Substitutions at the interface between a nanobody and a Xylanimonas VRR-NUC domain protein

The target is a VRR-NUC domain protein from Xylanimonas, or possibly one domain of it: MNRDQYVAAVAKDMTERALQSQVEALMRETGWMFFHPADNRPNARGRVQSITAGYPDLHGVRRDREIYIELKRQNGRVSDAQKTWLHALEALGHEVHVFRPDDLLSGRILAALTGRITTETKD

The starting binder is a nanobody of 114 residues: QVQLVESGGGLVQAEGSLRLSCLVSGDPFFTYPLGWYRQAPGKQREFVARIGNVGTTKYADSVRGRFTISKDNSKKTLYLQMGSLQPEDTAVYYCRLEGGGGYWGQGTQVTVSS

Predicted starting complex, target first:
């Protein structure tokens, strides 16, 4: 198995929960405060605390940036509700991403968390 | 490390159409917004269009309704479909990756004759 085949196999098998744990660790290491608004797991009686459908998985802030992150398994679909939220946030000028395991393994997530995005509108 | 290569420029008559392409090498294609800019002789480089990470588009007023920005993730290619071209659209067109301090292509000349 060459490096590319190995990376692809690891990415395909990574759960969203594992990806989230890794992304949160990277956010802590790179100086982000963040919030995970997921509370969709059933309680002991099977009741689910509802949140707004499709809201992004992570909201991060840093002195000079605010970021919204949707996390997916490598082949996971972004739902229509999720797309609606992400497009609305991006249209308002917020920085948004959809990240998958291959973005973690390639270093693209770390690059995004440490990099600068041009936010000026005078084009 | 990151290369952006524009193509599709050329000479076209007014009211004509062109489609510009920008091939982005490497992983940053998926991480940052992508944009088109242009520079006419004797003028400063100006914004034309941008497509965000999740597909949200923005256009300069001067091109809205005539130009369409899009991308093909499988080909790591950014596009600009330009229609109803006018002589004032004559410029060198540059693609840009909008992160990590910004990366520019070398540009492709578009010339619109009257």
């Amino acid at each position: 198995m060459n490096r590319d085949q190995y990376v692809a196999a690891v990415a395909k098998d990574m759960t969203e929960r594992a990806l989230q744990s890794q992304v949160e660790a990277l956010m802590r290491e790179t100086g982000w405060m963040f919030f995970h608004p997921a509370d969709n797991r059933p309680n002991a009686r099977g009741r689910v605390q509802s949140i707004t459908a499709g809201y992004p998985d992570l909201h991060g802030v840093r002195r000079d940036r605010e970021i919204y992150i949707e996390l997916k398994r490598q082949n996971g679909r972004v739902s229509d509700a999720q797309k609606t939220w992400l497009h609305a946030l991006e249209a308002l000028g917020h920085e948004v991403h959809v990240f998958r395991p291959d973005d973690l393994l390639s270093g693209r997530i770390l690059a995004a968390l440490t990099g600068r995005i041009t936010t000026e509108t005078k084009d | 490390q990151v290369q952006l290569v524009e193509s599709g420029g050329g000479l076209v008559q007014a009211e004509g159409s062109l489609r510009l392409s920008c091939l982005v090498s490497g992983d940053p294609f998926f991480t940052y917004p992508l944009g088109w800019y242009r520079q006419a002789p004797g003028k400063q480089r100006e914004f034309v269009a941008r497509i965000g990470n999740v597909g949200t588009t923005k256009y300069a007023d001067s091109v809205r309704g005539r130009f369409t920005i899009s991308k093909d993730n499988s080909k790591k290619t950014l596009y600009l479909q330009m229609g109803s071209l006018q002589p004032e659209d004559t410029a060198v067109y540059y693609c840009r990756l909008e992160g990590g301090g910004g990366y520019w292509g070398q540009g492709t000349q578009v010339t619109v004759s009257s």

All structures and binding effects described here are computational predictions, with no experimental measurement behind them. Numbering is sequential along each chain and follows no antibody scheme.

The site on the target spans helices, a strand and a loop. The binder's CDR2 meets helical Leu86, His87, Glu90 and Ala91 of the target, along with the strand residues Val96 and His97. CDR1 covers target Arg108, Ala111 and Ala112 and reaches Ile117 in the following loop, whose backbone hydrogen-bonds with CDR3. Each candidate is made from, and compared with, the best design so far, called the parent.

The substitution p.Asn53Val, in CDR2, is predicted to leave binding about unchanged. Valine keeps the backbone hydrogen bond to target Glu90 but loses the asparagine's side-chain bonds to target Val96 and His97, and binder Thr31 parts from target Ala112. Those polar bonds appear dispensable, but the parent stays.

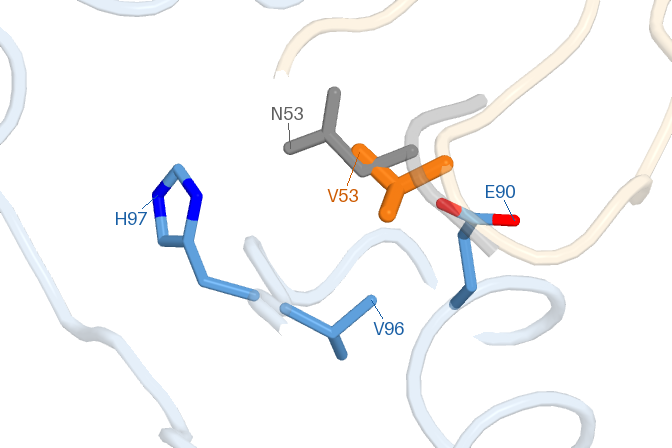
The p.Asn53Val site, with the old side chain in gray, the new one in orange, and target Glu90, Val96 and His97 in blue. Dashes in these pictures mark polar contacts in a single prediction; the discussion ignores those that don't recur across predictions.

For p.Tyr32Trp + p.Gly52Pro + p.Val54Ser, the predicted effect is strongly negative. In the parent, Tyr32 bonds to the backbone of target Ala111 and rests on Ile117, Gly52 grazes target Glu90, and Val54 nestles among target Leu86, His87, Glu90 and Val96. The candidate has no reliable bound model. Serine may be too small and polar for that patch, although any of the substitutions could be responsible.

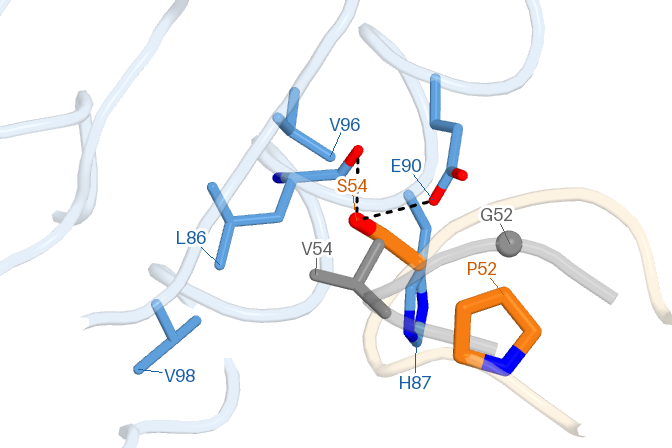
Substitutions p.Val54Ser and p.Gly52Pro beside target Leu86, His87, Glu90 and Val96.

A candidate carrying p.Thr56His is predicted to bind far more weakly. Binder Thr56 lies against target Glu90 and Ala91, bonding to the glutamate through both backbone and side chain. With histidine the binder cannot be placed confidently, suggesting that a bulky ring cannot stand in for the compact hydroxyl side chain.

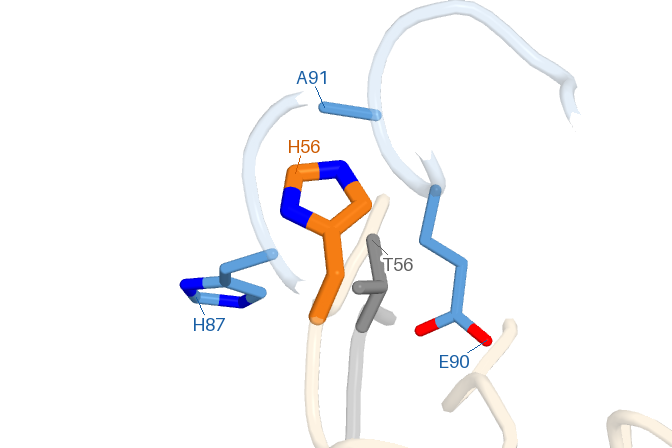
The p.Thr56His site with target His87, Glu90 and Ala91.

In CDR1, p.Asp27Ile + p.Tyr32Arg + p.Pro33Ile is predicted to impair binding severely. It removes the carboxylate that forms a salt bridge with target Arg108 and replaces the rings resting on target Ile117. No dependable complex emerges, so the effects of charge and shape cannot be separated.

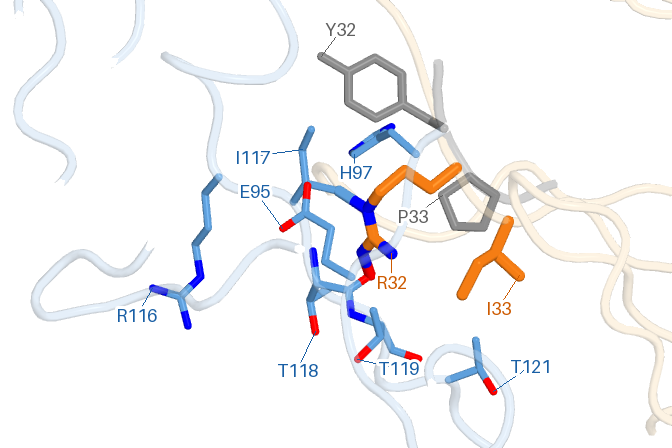
Substitutions p.Tyr32Arg and p.Pro33Ile near target His97, Arg116, Ile117 and Thr118.

The combination p.Arg50Gln + p.Val54Ser + p.Glu98Thr has a large negative predicted effect. The parent's Arg50 only brushes target Glu120, while its Glu98 pairs backbone to backbone with target Thr118. The candidate's own contacts are uncertain. The recurrence of serine at binder position 54 casts suspicion on lost hydrophobic packing without isolating it.

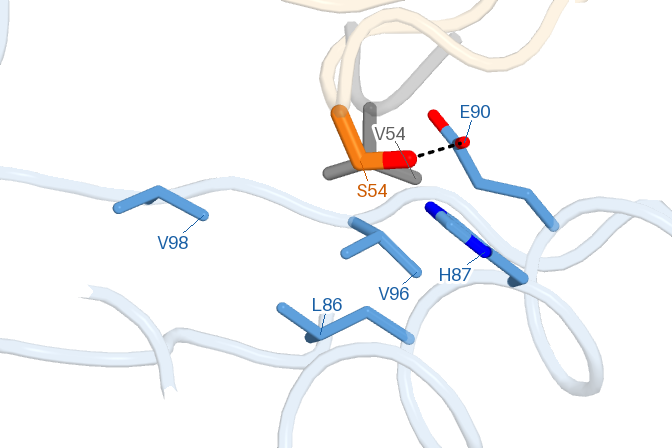
The p.Val54Ser site among target Leu86, His87, Glu90, Val96 and Val98.

With p.Pro33Lys + p.Arg50Ser + p.Gly52Ser, the nanobody is predicted to bind much more weakly. Binder Arg50 and Gly52 have only marginal contacts in the parent, whereas Pro33 lies on target Ile117. A charged lysine may suit that nonpolar neighbour poorly, but there is no trustworthy bound structure to confirm this.

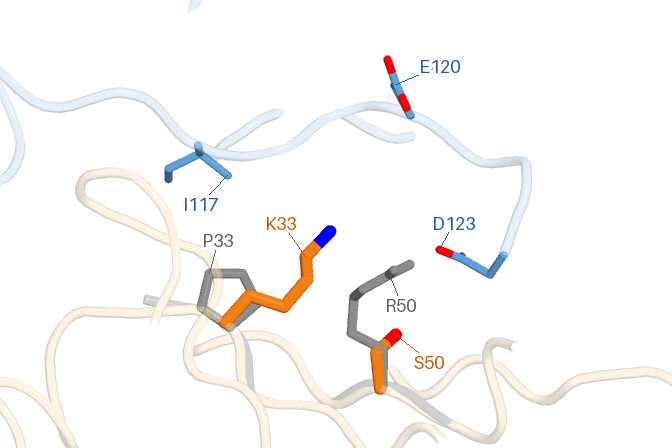
Substitutions p.Arg50Ser and p.Pro33Lys laid onto the parent's pose, with target Ile117, Glu120 and Asp123.

In CDR3, p.Gly100Asp is predicted to be roughly neutral. The glycine's backbone bond to target Arg116 gives way to a bond from the aspartate's backbone to target Thr118, and binder Thr31 loses contact with target Ala112. This looks like an even exchange, and the parent is retained.

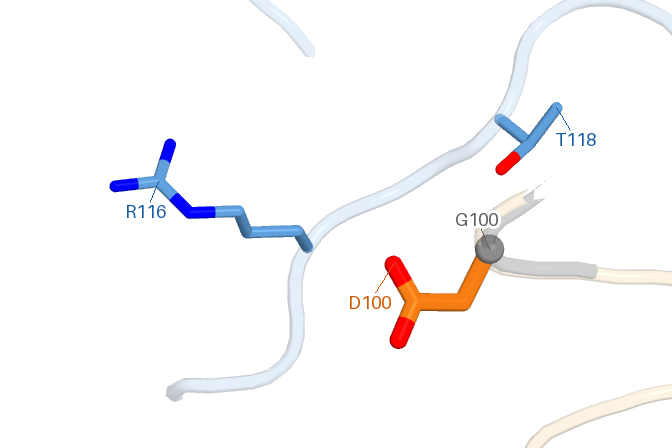
The p.Gly100Asp site with target Arg116 and Thr118, the old binder laid onto the new pose.

At the same position, p.Gly100Gln makes little predicted difference. The binder shifts, the bond to target Arg116 disappears, and glutamine only skims target Gly115. The position seems tolerant, and the starting design remains the parent.

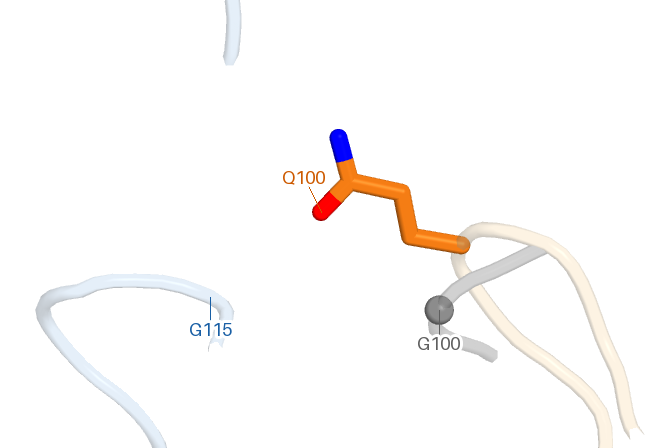
The p.Gly100Gln site with target Gly115, the old binder laid onto the new pose.

The candidate p.Asn53Val + p.Val54Ile + p.Gly100Asp is predicted to bind more tightly and becomes the parent. Binder Ile54 occupies the same patch as valine, keeping the backbone bond to target Glu90 but not that to His87, which now bonds to binder Thr56. Binder Val53 retains only its backbone bond to target Glu90, and Asp100 preserves the backbone pairing with target Arg116. Since the substitutions at 53 and 100 are neutral singly, fuller packing by isoleucine is a plausible explanation, but a joint effect cannot be excluded.

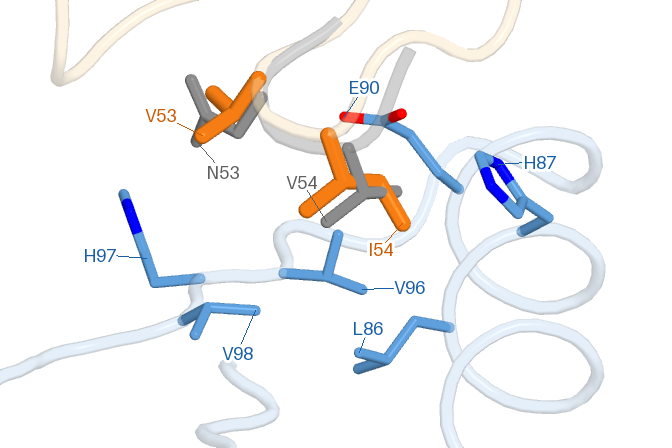
Substitutions p.Val54Ile and p.Asn53Val with target Leu86, His87, Glu90, Val96 and His97.

On this background, p.Lys58His is predicted to impair binding. The parent's Lys58 forms a salt bridge with target Asp123; histidine, shorter and mostly uncharged, settles against target Ala91 instead. The salt bridge from binder Asp27 to target Arg108 and the backbone bond from binder Glu98 to target Thr118 also vanish, so the cost may extend beyond the local charge pair.

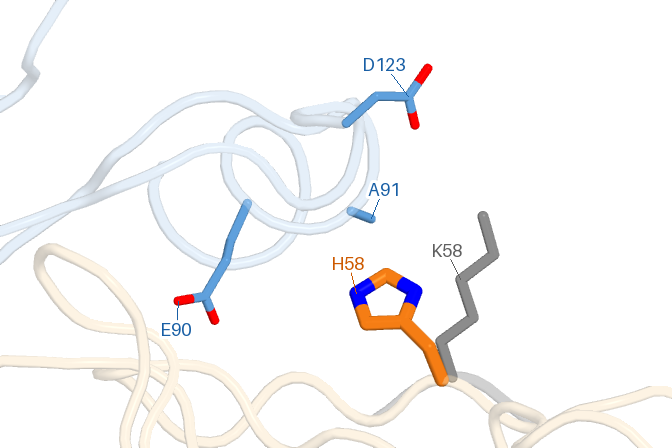
The p.Lys58His site with target Glu90, Ala91 and Asp123.

The predicted effect of p.Ile54Arg is strongly negative. Isoleucine fits against target Leu86, His87, Glu90 and Val96, whereas the arginine candidate finds no convincing placement. A long, charged side chain is probably difficult to bury there.

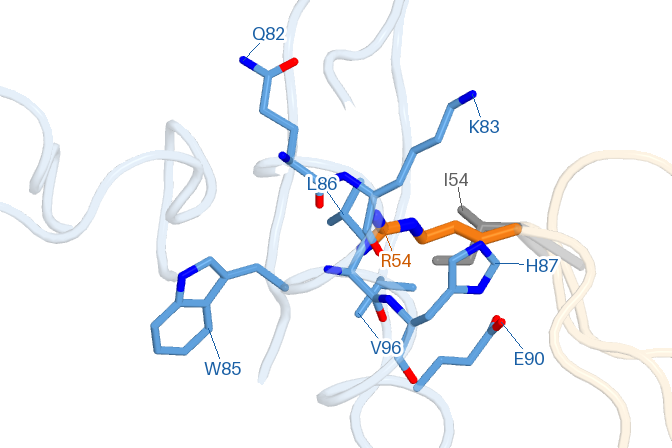
Substitution p.Ile54Arg laid onto the parent's pose, near target Leu86, His87, Glu90 and Val96.

Shortening an acidic CDR3 side chain through p.Glu98Asp is predicted to improve binding, and the substitution is carried forward. The backbone bond to target Thr118 persists, while binder Ile54 gains contact with target His97 and binder Asp100 adds a side-chain bond to the backbone of target Arg116. Because the gains lie elsewhere, the shorter residue may act by letting the loops settle more closely.

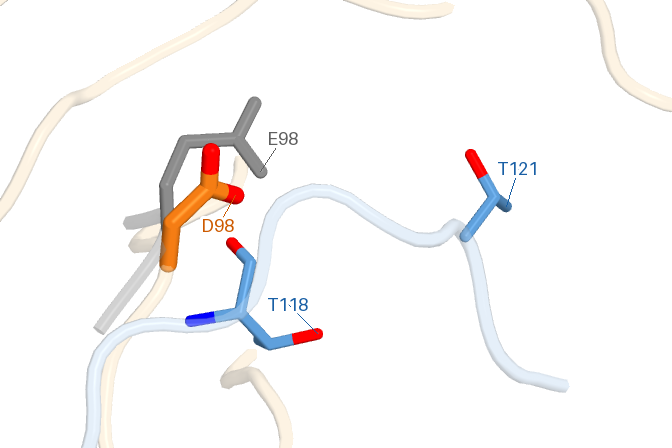
The p.Glu98Asp site with target Thr118 and Thr121.

Introducing p.Ile54Asn is predicted to impair binding greatly. The parent's isoleucine now touches target His97 as well as its earlier partners, and asparagine yields no credible complex. The two residues are similar in size, which suggests that this position needs nonpolar character.

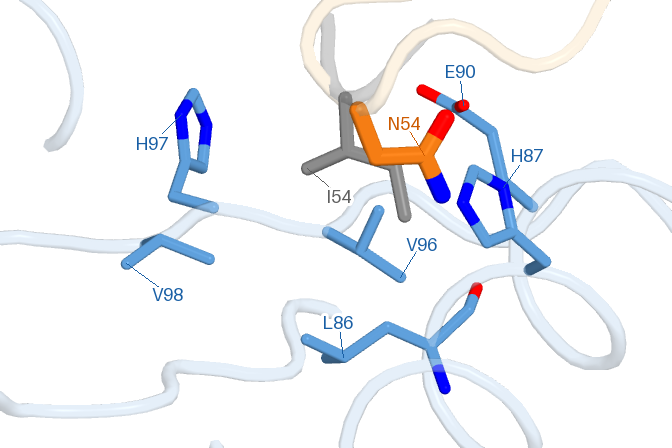
Substitution p.Ile54Asn laid onto the parent's pose, with target Leu86, His87, Glu90, Val96 and His97.

The p.Gly52Phe candidate is predicted to bind far more weakly. Binder Gly52 scarcely meets target Glu90, yet phenylalanine leaves the bound arrangement unresolved. The contacts alone do not explain this; glycine may provide clearance or a backbone shape that CDR2 needs.

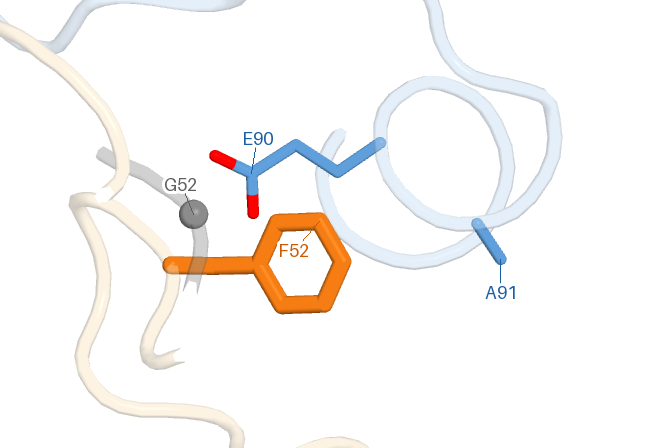
The p.Gly52Phe site beside target Glu90 and Ala91.

For p.Pro28Ala + p.Thr31Ser + p.Asp100Gly, the predicted effect is large and negative. Binder Ser31 lacks the threonine's contact with target Ala112 and only brushes His97 and Arg108. Binder Gly100 loses the bonds to target Arg116, and Ala28, replacing a proline with no stable partner, just reaches target Ile117. As the binder shifts, its Pro33, Ile54 and Asp98 lose their hold on target Ile117, His97 and Thr118, respectively. The smaller side chains seem to loosen the interface, though their individual shares are unknown.

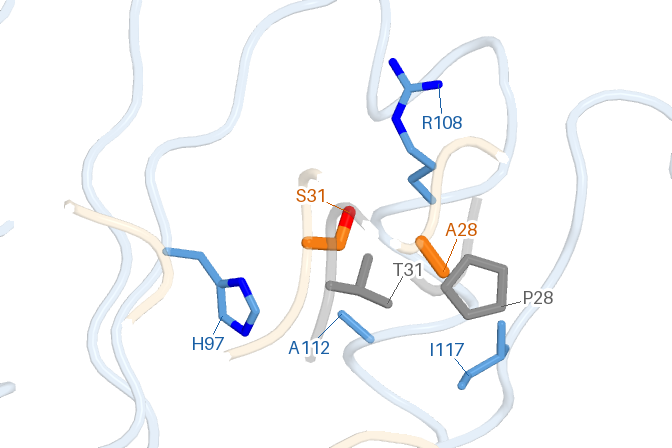
Substitutions p.Thr31Ser and p.Pro28Ala with target His97, Arg108, Ala112 and Ile117.

The single substitution p.Thr31Asn has a positive predicted effect and is kept. Asparagine maintains contact with target Ala112, adds contact with His97 and bonds to the backbone of Arg108, so its longer polar side chain may help bridge strand and helix. The binder also repositions: its Val2 and Pro28 take over from Pro33 against target Ile117, and its Tyr32 bonds to the backbone of target Gly115. The backbone pairings of binder Asp98 and Asp100 with the target loop are lost, apparently at an affordable cost.

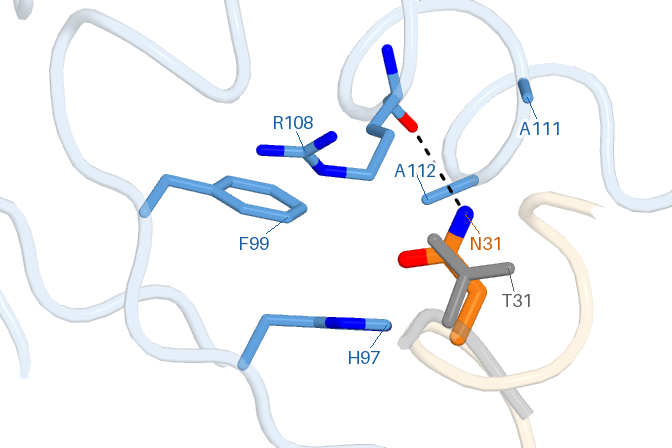
The p.Thr31Asn site with target His97, Phe99, Arg108, Ala111 and Ala112.

The best design overall carries p.Thr31Asn + p.Asn53Val + p.Val54Ile + p.Glu98Asp + p.Gly100Asp. Its interface is modelled with confidence, and it is predicted to bind far more tightly than the starting nanobody.

Its sequence is: QVQLVESGGGLVQAEGSLRLSCLVSGDPFFNYPLGWYRQAPGKQREFVARIGVIGTTKYADSVRGRFTISKDNSKKTLYLQMGSLQPEDTAVYYCRLDGDGGYWGQGTQVTVSS

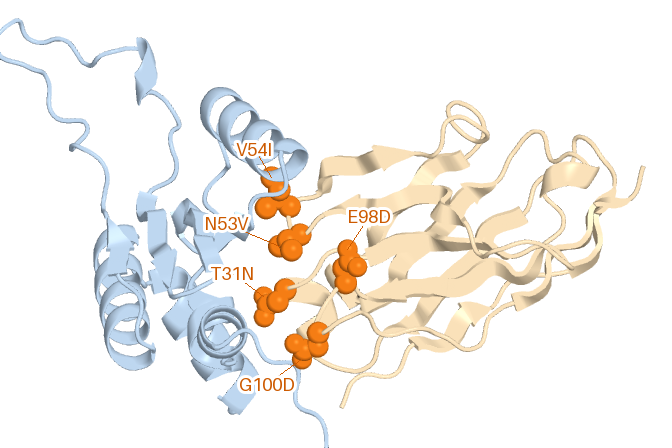
The whole final complex, with the target in pale blue, the binder in pale orange and side chains that differ from the start as orange spheres.

The predictions favor a binder anchored through CDR2, with a branched hydrophobic residue such as isoleucine at position 54 against target Leu86 and Val96, threonine at 56 bonding to target Glu90 and His87, glycine at 52 and lysine at 58. In CDR1 they favor asparagine at 31, in a setting where binder Asp27 and Phe30 meet target Arg108 and binder Val2, Pro28, Tyr32, Asp100 and Tyr103 gather around target Ile117. Aspartate is preferred to glutamate at binder position 98, while 53 and 100 tolerate the single substitutions tried. The predictions argue against polar or charged residues at 54, bulky rings at 52 or 56, and histidine at 58, and they give no support to replacing several CDR1 residues at once.